Nanobody design against a bacterial DUF3601 domain-containing protein

Target sequence: MPNSFTAFSLKPGQIYRVKAAFVDYDRKEHLVGETWRFVRYNFVPYDDGLTLYLEPLNEANGHRVIRLRCAPEDQEAIADHFSDFVEVMNPGSE

Starting nanobody, numbered sequentially like the target: EVQLVESGGGTVQPGGSLRLSCEVSGTISSNPNWGWDRQAPGKQRELVATINIYGSTGYADSVKGRFAISRDKDKNTVYLEMNNLKPEDTAVYYCDVLWEDIEIDRVDRSWGQGTQVTVSS

Predicted complex (target, then binder):
């Protein structure tokens, strides 16, 4: 059964895959199939600025970020409905 | 170079308290996020608490209401006050910091060596 979640409720250590494309605050595109391990977030209330710290699975060069400004004119809807854009990648047997 | 040194670990009885300290040296350029993780034998490392430069905090559900993270800017030290300790809190506790270089979208991270907390029943 699908579970909805926000960007604030991502689980540290969990691997996610992008299932619907979106554009972040830095104007970077995140395309379907992009994968990463979620590390943790940093939220700066003065800017409504949410930074997601990520470890890309297919890169050797360390941590990356997704920035979402949690304001209606920016990425609030993406952050509030983040399960519409990413899905958990379970370590299943296949 | 950023270095972190944890201290304050030890053995306590259930219901006891400990205060961990993490002295941070070196220069951190932008948007630092400090944290405490823990790892019990045979278990995965678990995020416990975070604090940012504005004092906003986050906690794992398992420690909410019992643990408090804080930072002393003058001493460049991060603390974890642990109250009402339970045997399940037994682990090595690690301090870390993540920070950003916004020009190249890179995140750097440094860890401490860890400090042992044992809650004996």
């Amino acid at each position: 059964m699908p579970n909805s979640f926000t960007a604030f409720s991502l689980k540290p250590g969990q691997i996610y895959r992008v299932k619907a494309a979106f554009v972040d605050y830095d104007r970077k595109e995140h395309l379907v199939g992009e994968t990463w391990r979620f590390v943790r977030y940093n939220f700066v209330p003065y800017d409504d600025g949410l930074t997601l710290y990520l470890e890309p699975l297919n890169e050797a060069n360390g941590h990356r970020v997704i920035r979402l400004r949690c304001a209606p004119e920016d990425q609030e809807a993406i952050a509030d409905h983040f399960s519409d854009f990413v899905e958990v990648m379970n370590p299943g047997s296949e | 170079e950023v270095q972190l040194v944890e201290s304050g670990g030890g053995t306590v009885q259930p219901g006891g308290s400990l205060r961990l300290s993490c002295e941070v040296s070196g220069t951190i350029s932008s948007n630092p996020n400090w944290g405490w993780d823990r790892q019990a034998p045979g278990k995965q490392r678990e995020l416990v608490a975070t604090i940012n430069i504005y004092g906003s905090t986050g906690y794992a559900d398992s420690v909410k209401g019992r643990f408090a993270i804080s930072r002393d800017k003058d001493k460049n030290t991060v603390y974890l006050e642990m109250n009402n300790l339970k045997p399940e809190d037994t682990a090595v506790y690690y301090c870390d910091v993540l920070w950003e270089d916004i020009e190249i979208d890179r995140v750097d991270r440094s860890w401490g060596q860890g400090t042992q907390v044992t809650v004996s029943s």

All structures and mutation effects were computed, and none was measured in an experiment.

1. Asn52Asp, in the binder's CDR2, was predicted to impair binding severely. Asn52 had hydrogen-bonded to the target's Asn42 and the backbone of Phe43, whereas the variant could not be placed reliably on the target. Aspartate has nearly the same shape but is charged and cannot donate a hydrogen bond, so the amide probably mattered. The starting design remained the template, the best design so far and the basis for the next variant.

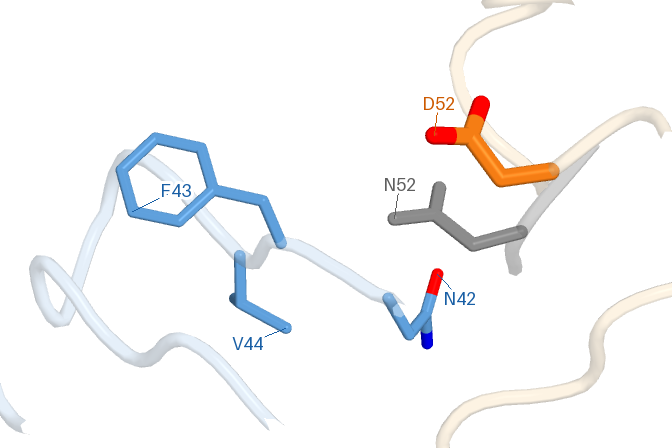
Asn52Asp beside target Asn42, Phe43 and Val44, with the old side chain gray, the new one orange and target residues blue. The close-ups each come from a single predicted structure, whose polar contacts are dashed; the description keeps to bonds found in a majority of the models.

2. With Pro32Ile and Gly35Leu in CDR1, predicted binding was much weaker. The original residues had only grazed the target, Pro32 at Asn42 and Gly35 at Arg40, yet no dependable binding mode emerged without them. Losing proline's rigidity or crowding the space beside glycine could have been responsible. Neither mutation was kept.

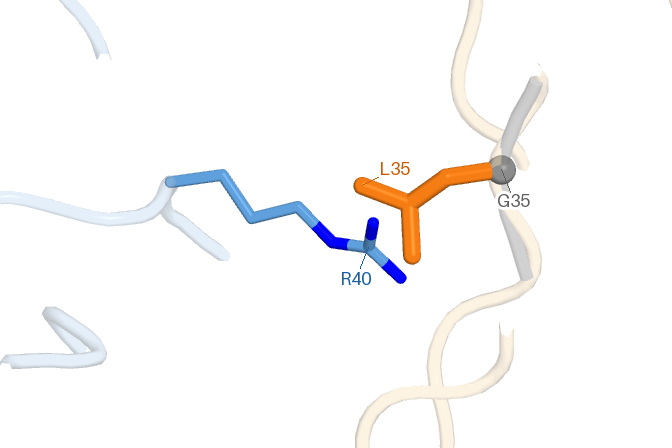
Gly35Leu near target Arg40, overlaid on the earlier design's pose.

3. Asn33Leu in CDR1, Tyr54Phe in CDR2 and Val107Trp in CDR3 together were predicted to boost binding greatly. Leu33 traded hydrogen bonds to the target's Arg40 for packing against Arg40 and Asn42. Phe54 still lay against Val44 but lost Tyr46. Val107 had rested on the target's Tyr53, His63 and Val65, and the larger tryptophan also reached Val39, Leu54, Glu55 and Arg64, with hydrogen bonds to the Leu54 and Arg64 backbones and from its own backbone to His63. Elsewhere, binder Asp37 and Arg106 gained salt bridges to Arg40 and Glu59, respectively. Filling the broad patch around Trp107 was a plausible source of the gain, although no mutation was tested alone. This variant became the template.

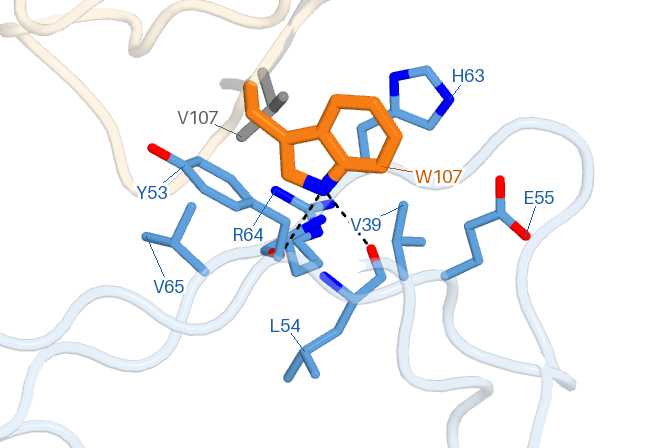
Val107Trp among target Val39, Tyr53, Leu54, Glu55, His63, Arg64 and Val65.

4. Phe54Ile was predicted to be harmless, ranking about level with the template. Isoleucine preserved the contact with the target's Val44 and added Pro45, while binder Ile104 gained a backbone hydrogen bond to Arg67. This target loop seemed to accept a branched hydrophobic side chain as readily as a ring. With no clear gain, Phe54 stayed.

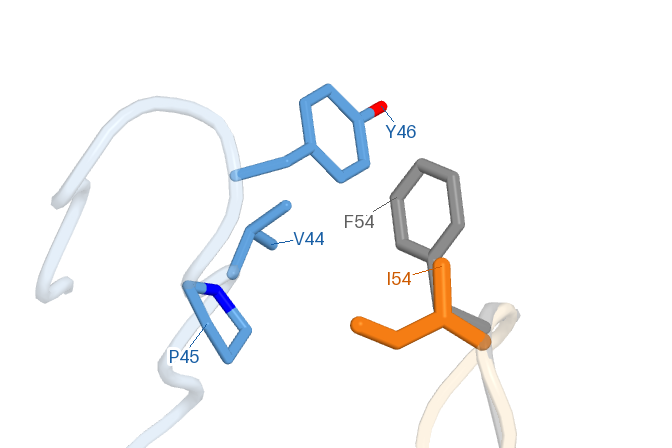
Phe54Ile beside target Val44, Pro45 and Tyr46.

5. The variant carrying Pro32Asn, Leu33Met and Asp105Trp ranked far lower. Leu33 had leaned on the target's Arg40 and Asn42, and Asp105 in CDR3 had formed a salt bridge with Lys28 and a backbone hydrogen bond with Val65. No trustworthy complex was obtained, so the damage could not be located, although this was another setback involving the loss of Pro32. The template was unchanged.

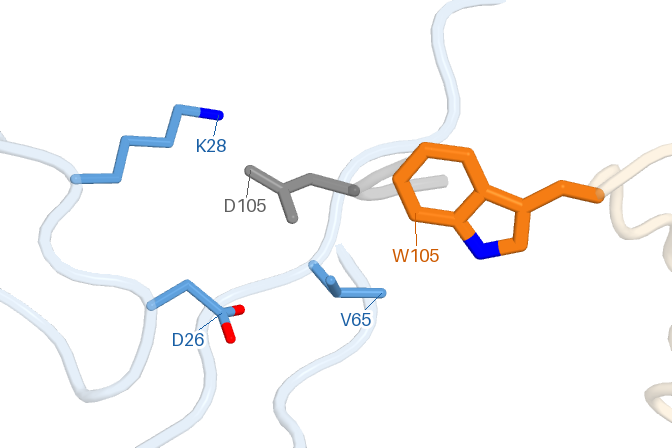
Asp105Trp near target Asp26, Lys28 and Val65, overlaid on the earlier design's pose.

6. Ser56Asn, Asp105Gly and Trp107Val were predicted to diminish binding sharply, and the variant's position on the target was uncertain. Ser56 in CDR2 had only brushed the target's Phe43 and Pro45. Glycine could not reproduce the Asp105 salt bridge to Lys28 and may have loosened CDR3, while valine was too small to cover the tryptophan's patch. Either loss might have contributed, and the variant was dropped.

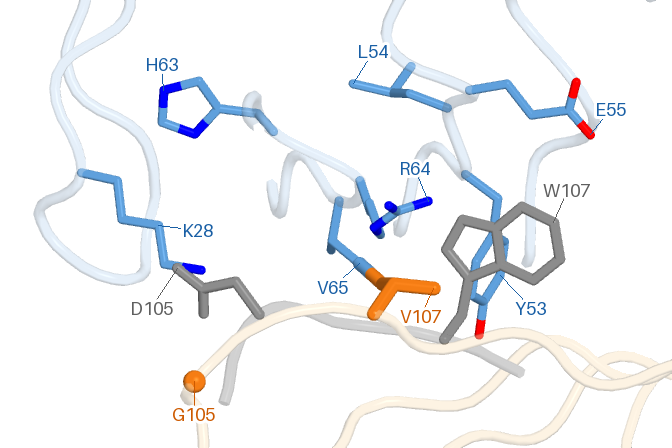
Trp107Val and Asp105Gly with target Lys28, Tyr53, Leu54, Glu55, His63, Arg64 and Val65.

7. Asp105Tyr on its own was predicted to improve binding. The aspartate had paired with the target's Lys28 but also sat close to the negatively charged Asp26. Tyrosine packed against both and retained the backbone hydrogen bond to Val65. Relief of charge repulsion, along with the added packing, apparently outweighed the lost salt bridge. Tyr105 was carried into the new template.

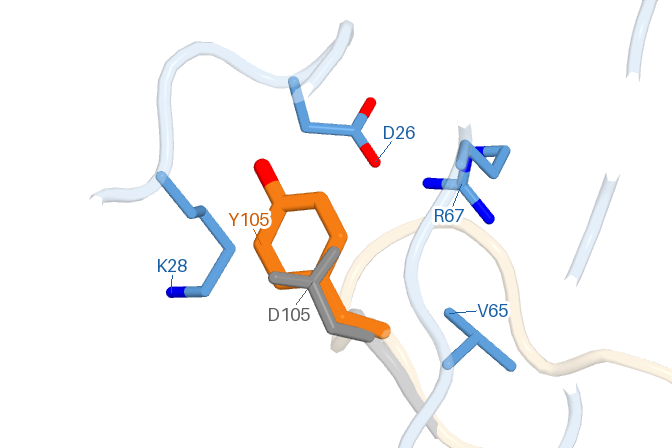
Asp105Tyr beside target Asp26, Lys28, Val65 and Arg67.

8. Leu33Glu was predicted to be very harmful. In the template, the leucine nestled against the target's Arg40, Asn42 and Tyr53. Glutamate might have seemed a natural partner for Arg40, but the binder adopted another pose, with Glu33 bridging to Lys28 and Arg67 and lying near Asp26. The original site probably suited a nonpolar side chain better than a charge. Leu33 was retained.

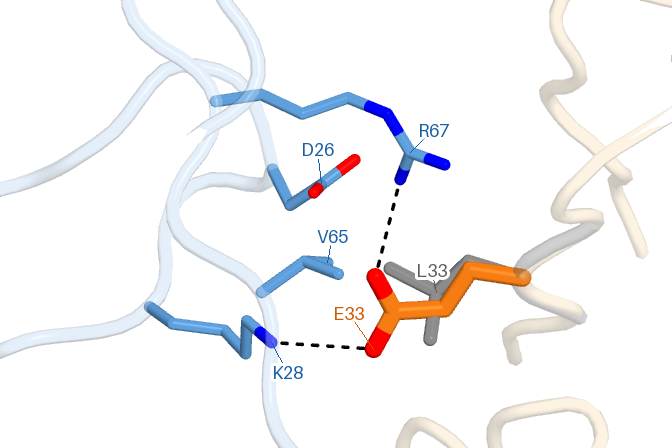
Leu33Glu near target Asp26, Lys28, Val65 and Arg67, with the old binder overlaid on the new pose.

9. Predicted binding was far weaker with Gly35Val, for which no convincing arrangement on the target was found. The glycine's faint contact with the target's Arg40 did not explain so large an effect. Taken with the earlier leucine variant, the result suggested that there was little room for a bulky side chain here. The template kept Gly35.

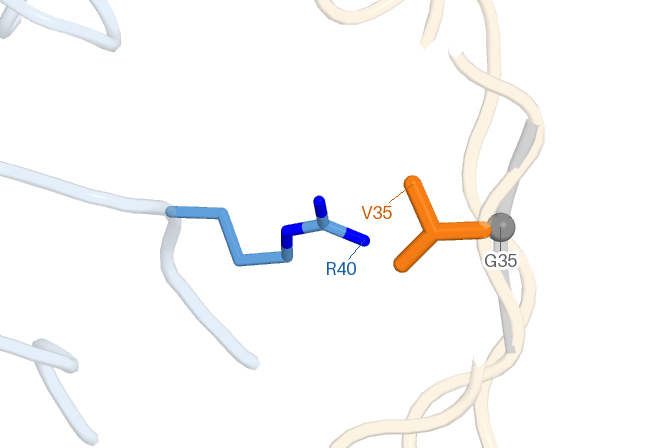
Gly35Val near target Arg40, overlaid on the earlier design's pose.

10. Combining Asn52Tyr with Arg106Val lowered the ranking drastically and left the complex poorly defined. Tyrosine was probably too large to reproduce the Asn52 hydrogen bonds to the target's Asn42 and Phe43. Valine could not replace the salt bridge from Arg106, in CDR3, to Glu59. The sensitivity already seen at position 52 made it the likelier cause, though the pair was not separated. Both mutations were discarded.

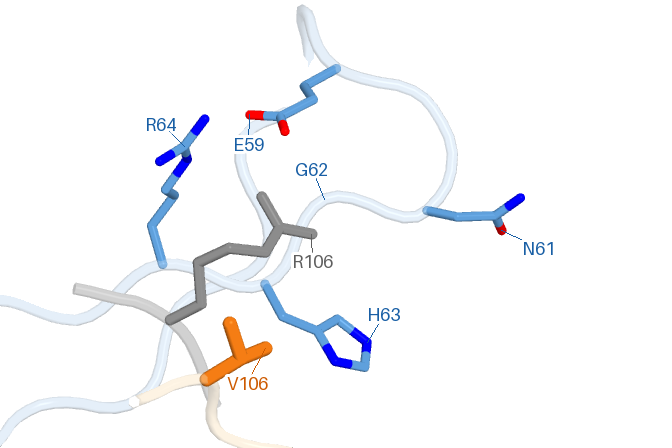
Arg106Val near target Glu59, Asn61, Gly62, His63 and Arg64, overlaid on the earlier design's pose.

11. The CDR3 mutations Ile104Val, Tyr105Phe and Arg106Ile were together predicted to impair binding. Val104 lost the isoleucine's light contact with the target's Arg64, while Phe105 reproduced the tyrosine's contacts. Ile106 lay against His63 and Arg64, giving up the salt bridge to Glu59 but also the repulsion from Arg64. These mixed changes singled out no cause, and the template stood.

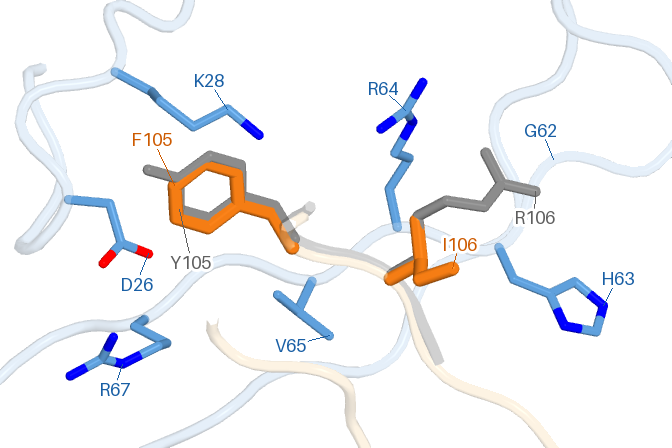
Tyr105Phe and Arg106Ile with target Asp26, Lys28, Gly62, His63, Arg64, Val65 and Arg67.

12. With Thr50Asp in CDR2 and Leu98Ile in CDR3, predicted binding was stronger. Asp50, like the threonine, only skimmed the target's Arg40, and now Tyr41 as well. Ile98 packed against Arg40 and Tyr53 as leucine had, and binder Glu100 lost its contacts with Thr51. The contacts did not account for the gain, although extra negative charge near Arg40 or a better fit at position 98 may have helped. Both mutations entered the template.

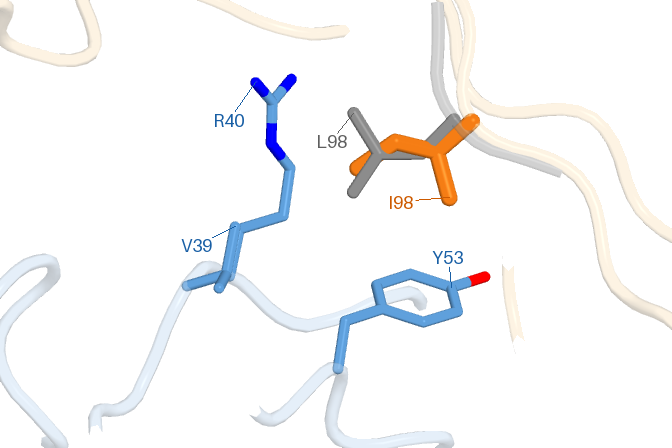
Leu98Ile beside target Val39, Arg40 and Tyr53.

13. Asp50Glu with Tyr105Ile ranked lower. The longer Glu50 formed a salt bridge with the target's Arg40, but binder Asp37 lost its own, so one partner had replaced another. Ile105 made only glancing contacts, without the tyrosine's packing on Asp26 and Lys28 or the backbone hydrogen bond to Val65. Binder Leu33 also lost contact with Tyr53, and Arg109 lost a salt bridge to Glu55. The new ion pair apparently could not offset these losses, and the variant was set aside.

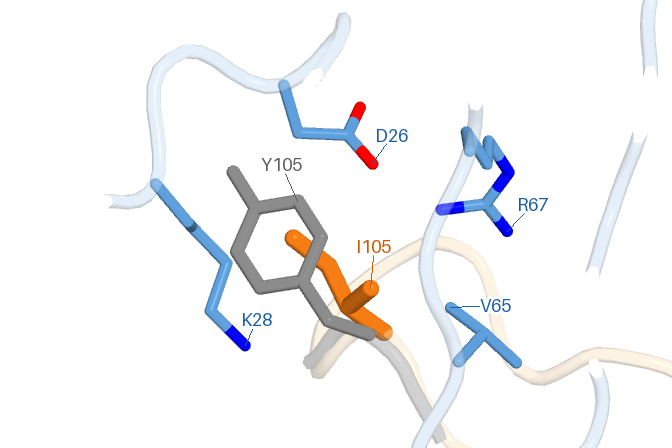
Tyr105Ile beside target Asp26, Lys28, Val65 and Arg67.

14. Pro32Asp and Trp107Val were predicted to diminish binding greatly, with no reliable placement of the binder. Aspartate replaced a proline that hardly met the target's Asn42 but may have shaped CDR1, and valine removed the large ring that had spread across Tyr53, His63 and their neighbors. Both positions had featured in earlier setbacks, so the blame could not be divided. Neither mutation was adopted.

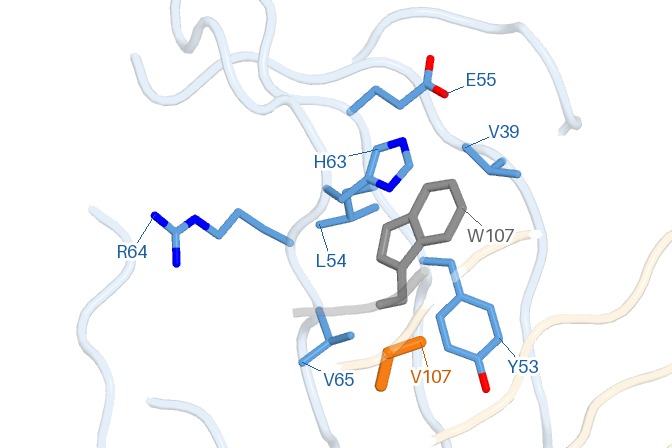
Trp107Val among target Val39, Tyr53, Leu54, Glu55, His63, Arg64 and Val65, overlaid on the earlier design's pose.

15. Glu100Tyr, in CDR3, was predicted to be highly harmful. The glutamate had formed a salt bridge with the target's Arg67 and had both packed against and hydrogen-bonded to Tyr53. The tyrosine variant gave no credible complex, suggesting that this site needed the negative charge, could not fit the ring, or both. Glu100 remained in the template.

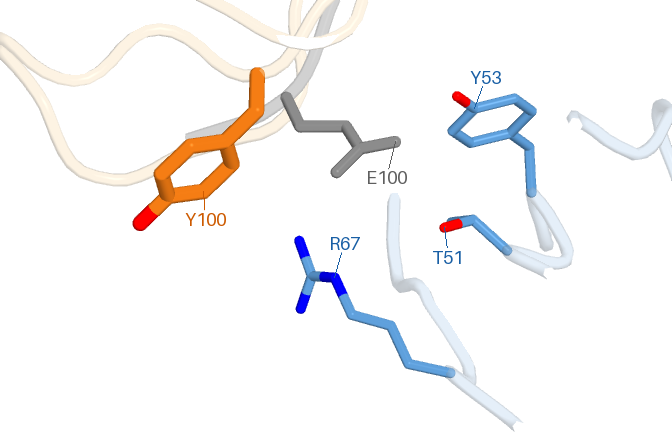
Glu100Tyr near target Thr51, Tyr53 and Arg67, overlaid on the earlier design's pose.

16. Arg106Met left predicted binding essentially unchanged. Methionine kept the packing against the target's His63 while shedding both the attraction to Glu59 and the repulsion from Arg64, which may have roughly cancelled. Elsewhere, binder Glu100 regained contact with Thr51 and Arg109 lost its salt bridge to Glu55. The template kept Arg106.

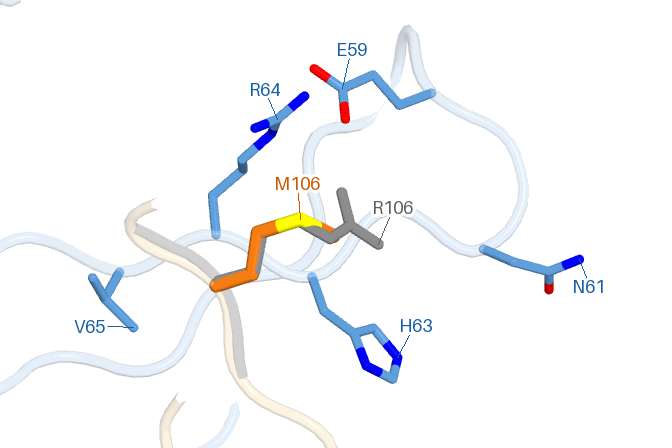
Arg106Met beside target Glu59, Asn61, His63, Arg64 and Val65.

The best design overall was variant 12, which carried Asn33Leu, Thr50Asp, Tyr54Phe, Leu98Ile, Asp105Tyr and Val107Trp. It ranked far above the starting nanobody, and its interface was modelled with confidence.

Final sequence: EVQLVESGGGTVQPGGSLRLSCEVSGTISSNPLWGWDRQAPGKQRELVADINIFGSTGYADSVKGRFAISRDKDKNTVYLEMNNLKPEDTAVYYCDVIWEDIEIYRWDRSWGQGTQVTVSS

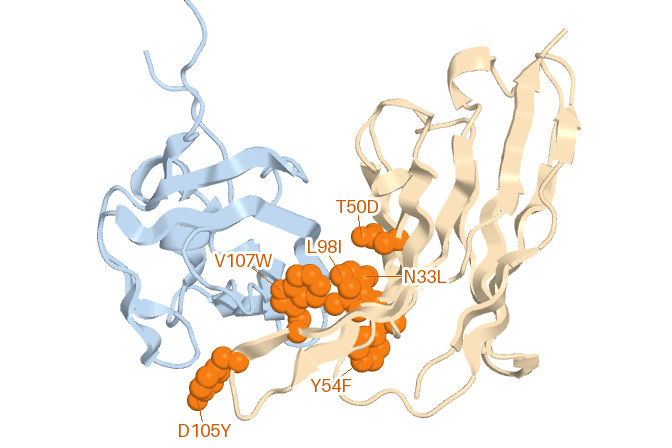
The final complex, with the target pale blue, the binder pale orange and side chains that differ from the start as orange spheres.

For this target, the predictions favored hydrophobic packing framed by well-placed polar groups. The best design had a tryptophan at binder position 107, covering the patch around the target's Tyr53, His63 and Val65, and nonpolar side chains at 33 and 98 against Arg40 and Tyr53. The charge of Arg40 was met by binder Asp37 and Asp96, with Asp50 nearby. Tyrosine was preferred to aspartate at 105, where the target presented opposite charges at Asp26 and Lys28. Asparagine was favored at 52 for hydrogen bonds to Asn42 and Phe43, and glutamate at 100 for Arg67 and Tyr53. Binder positions 54 and 106 were more forgiving, accepting isoleucine and methionine, respectively.

The predictions argued against aspartate at binder position 52, glutamate at 33, tyrosine at 100 and added bulk at Gly35. They also discouraged replacing Pro32 or shrinking Trp107, although those mutations were only tested in combinations. A new salt bridge was not enough to improve predicted binding when packing was lost along with it.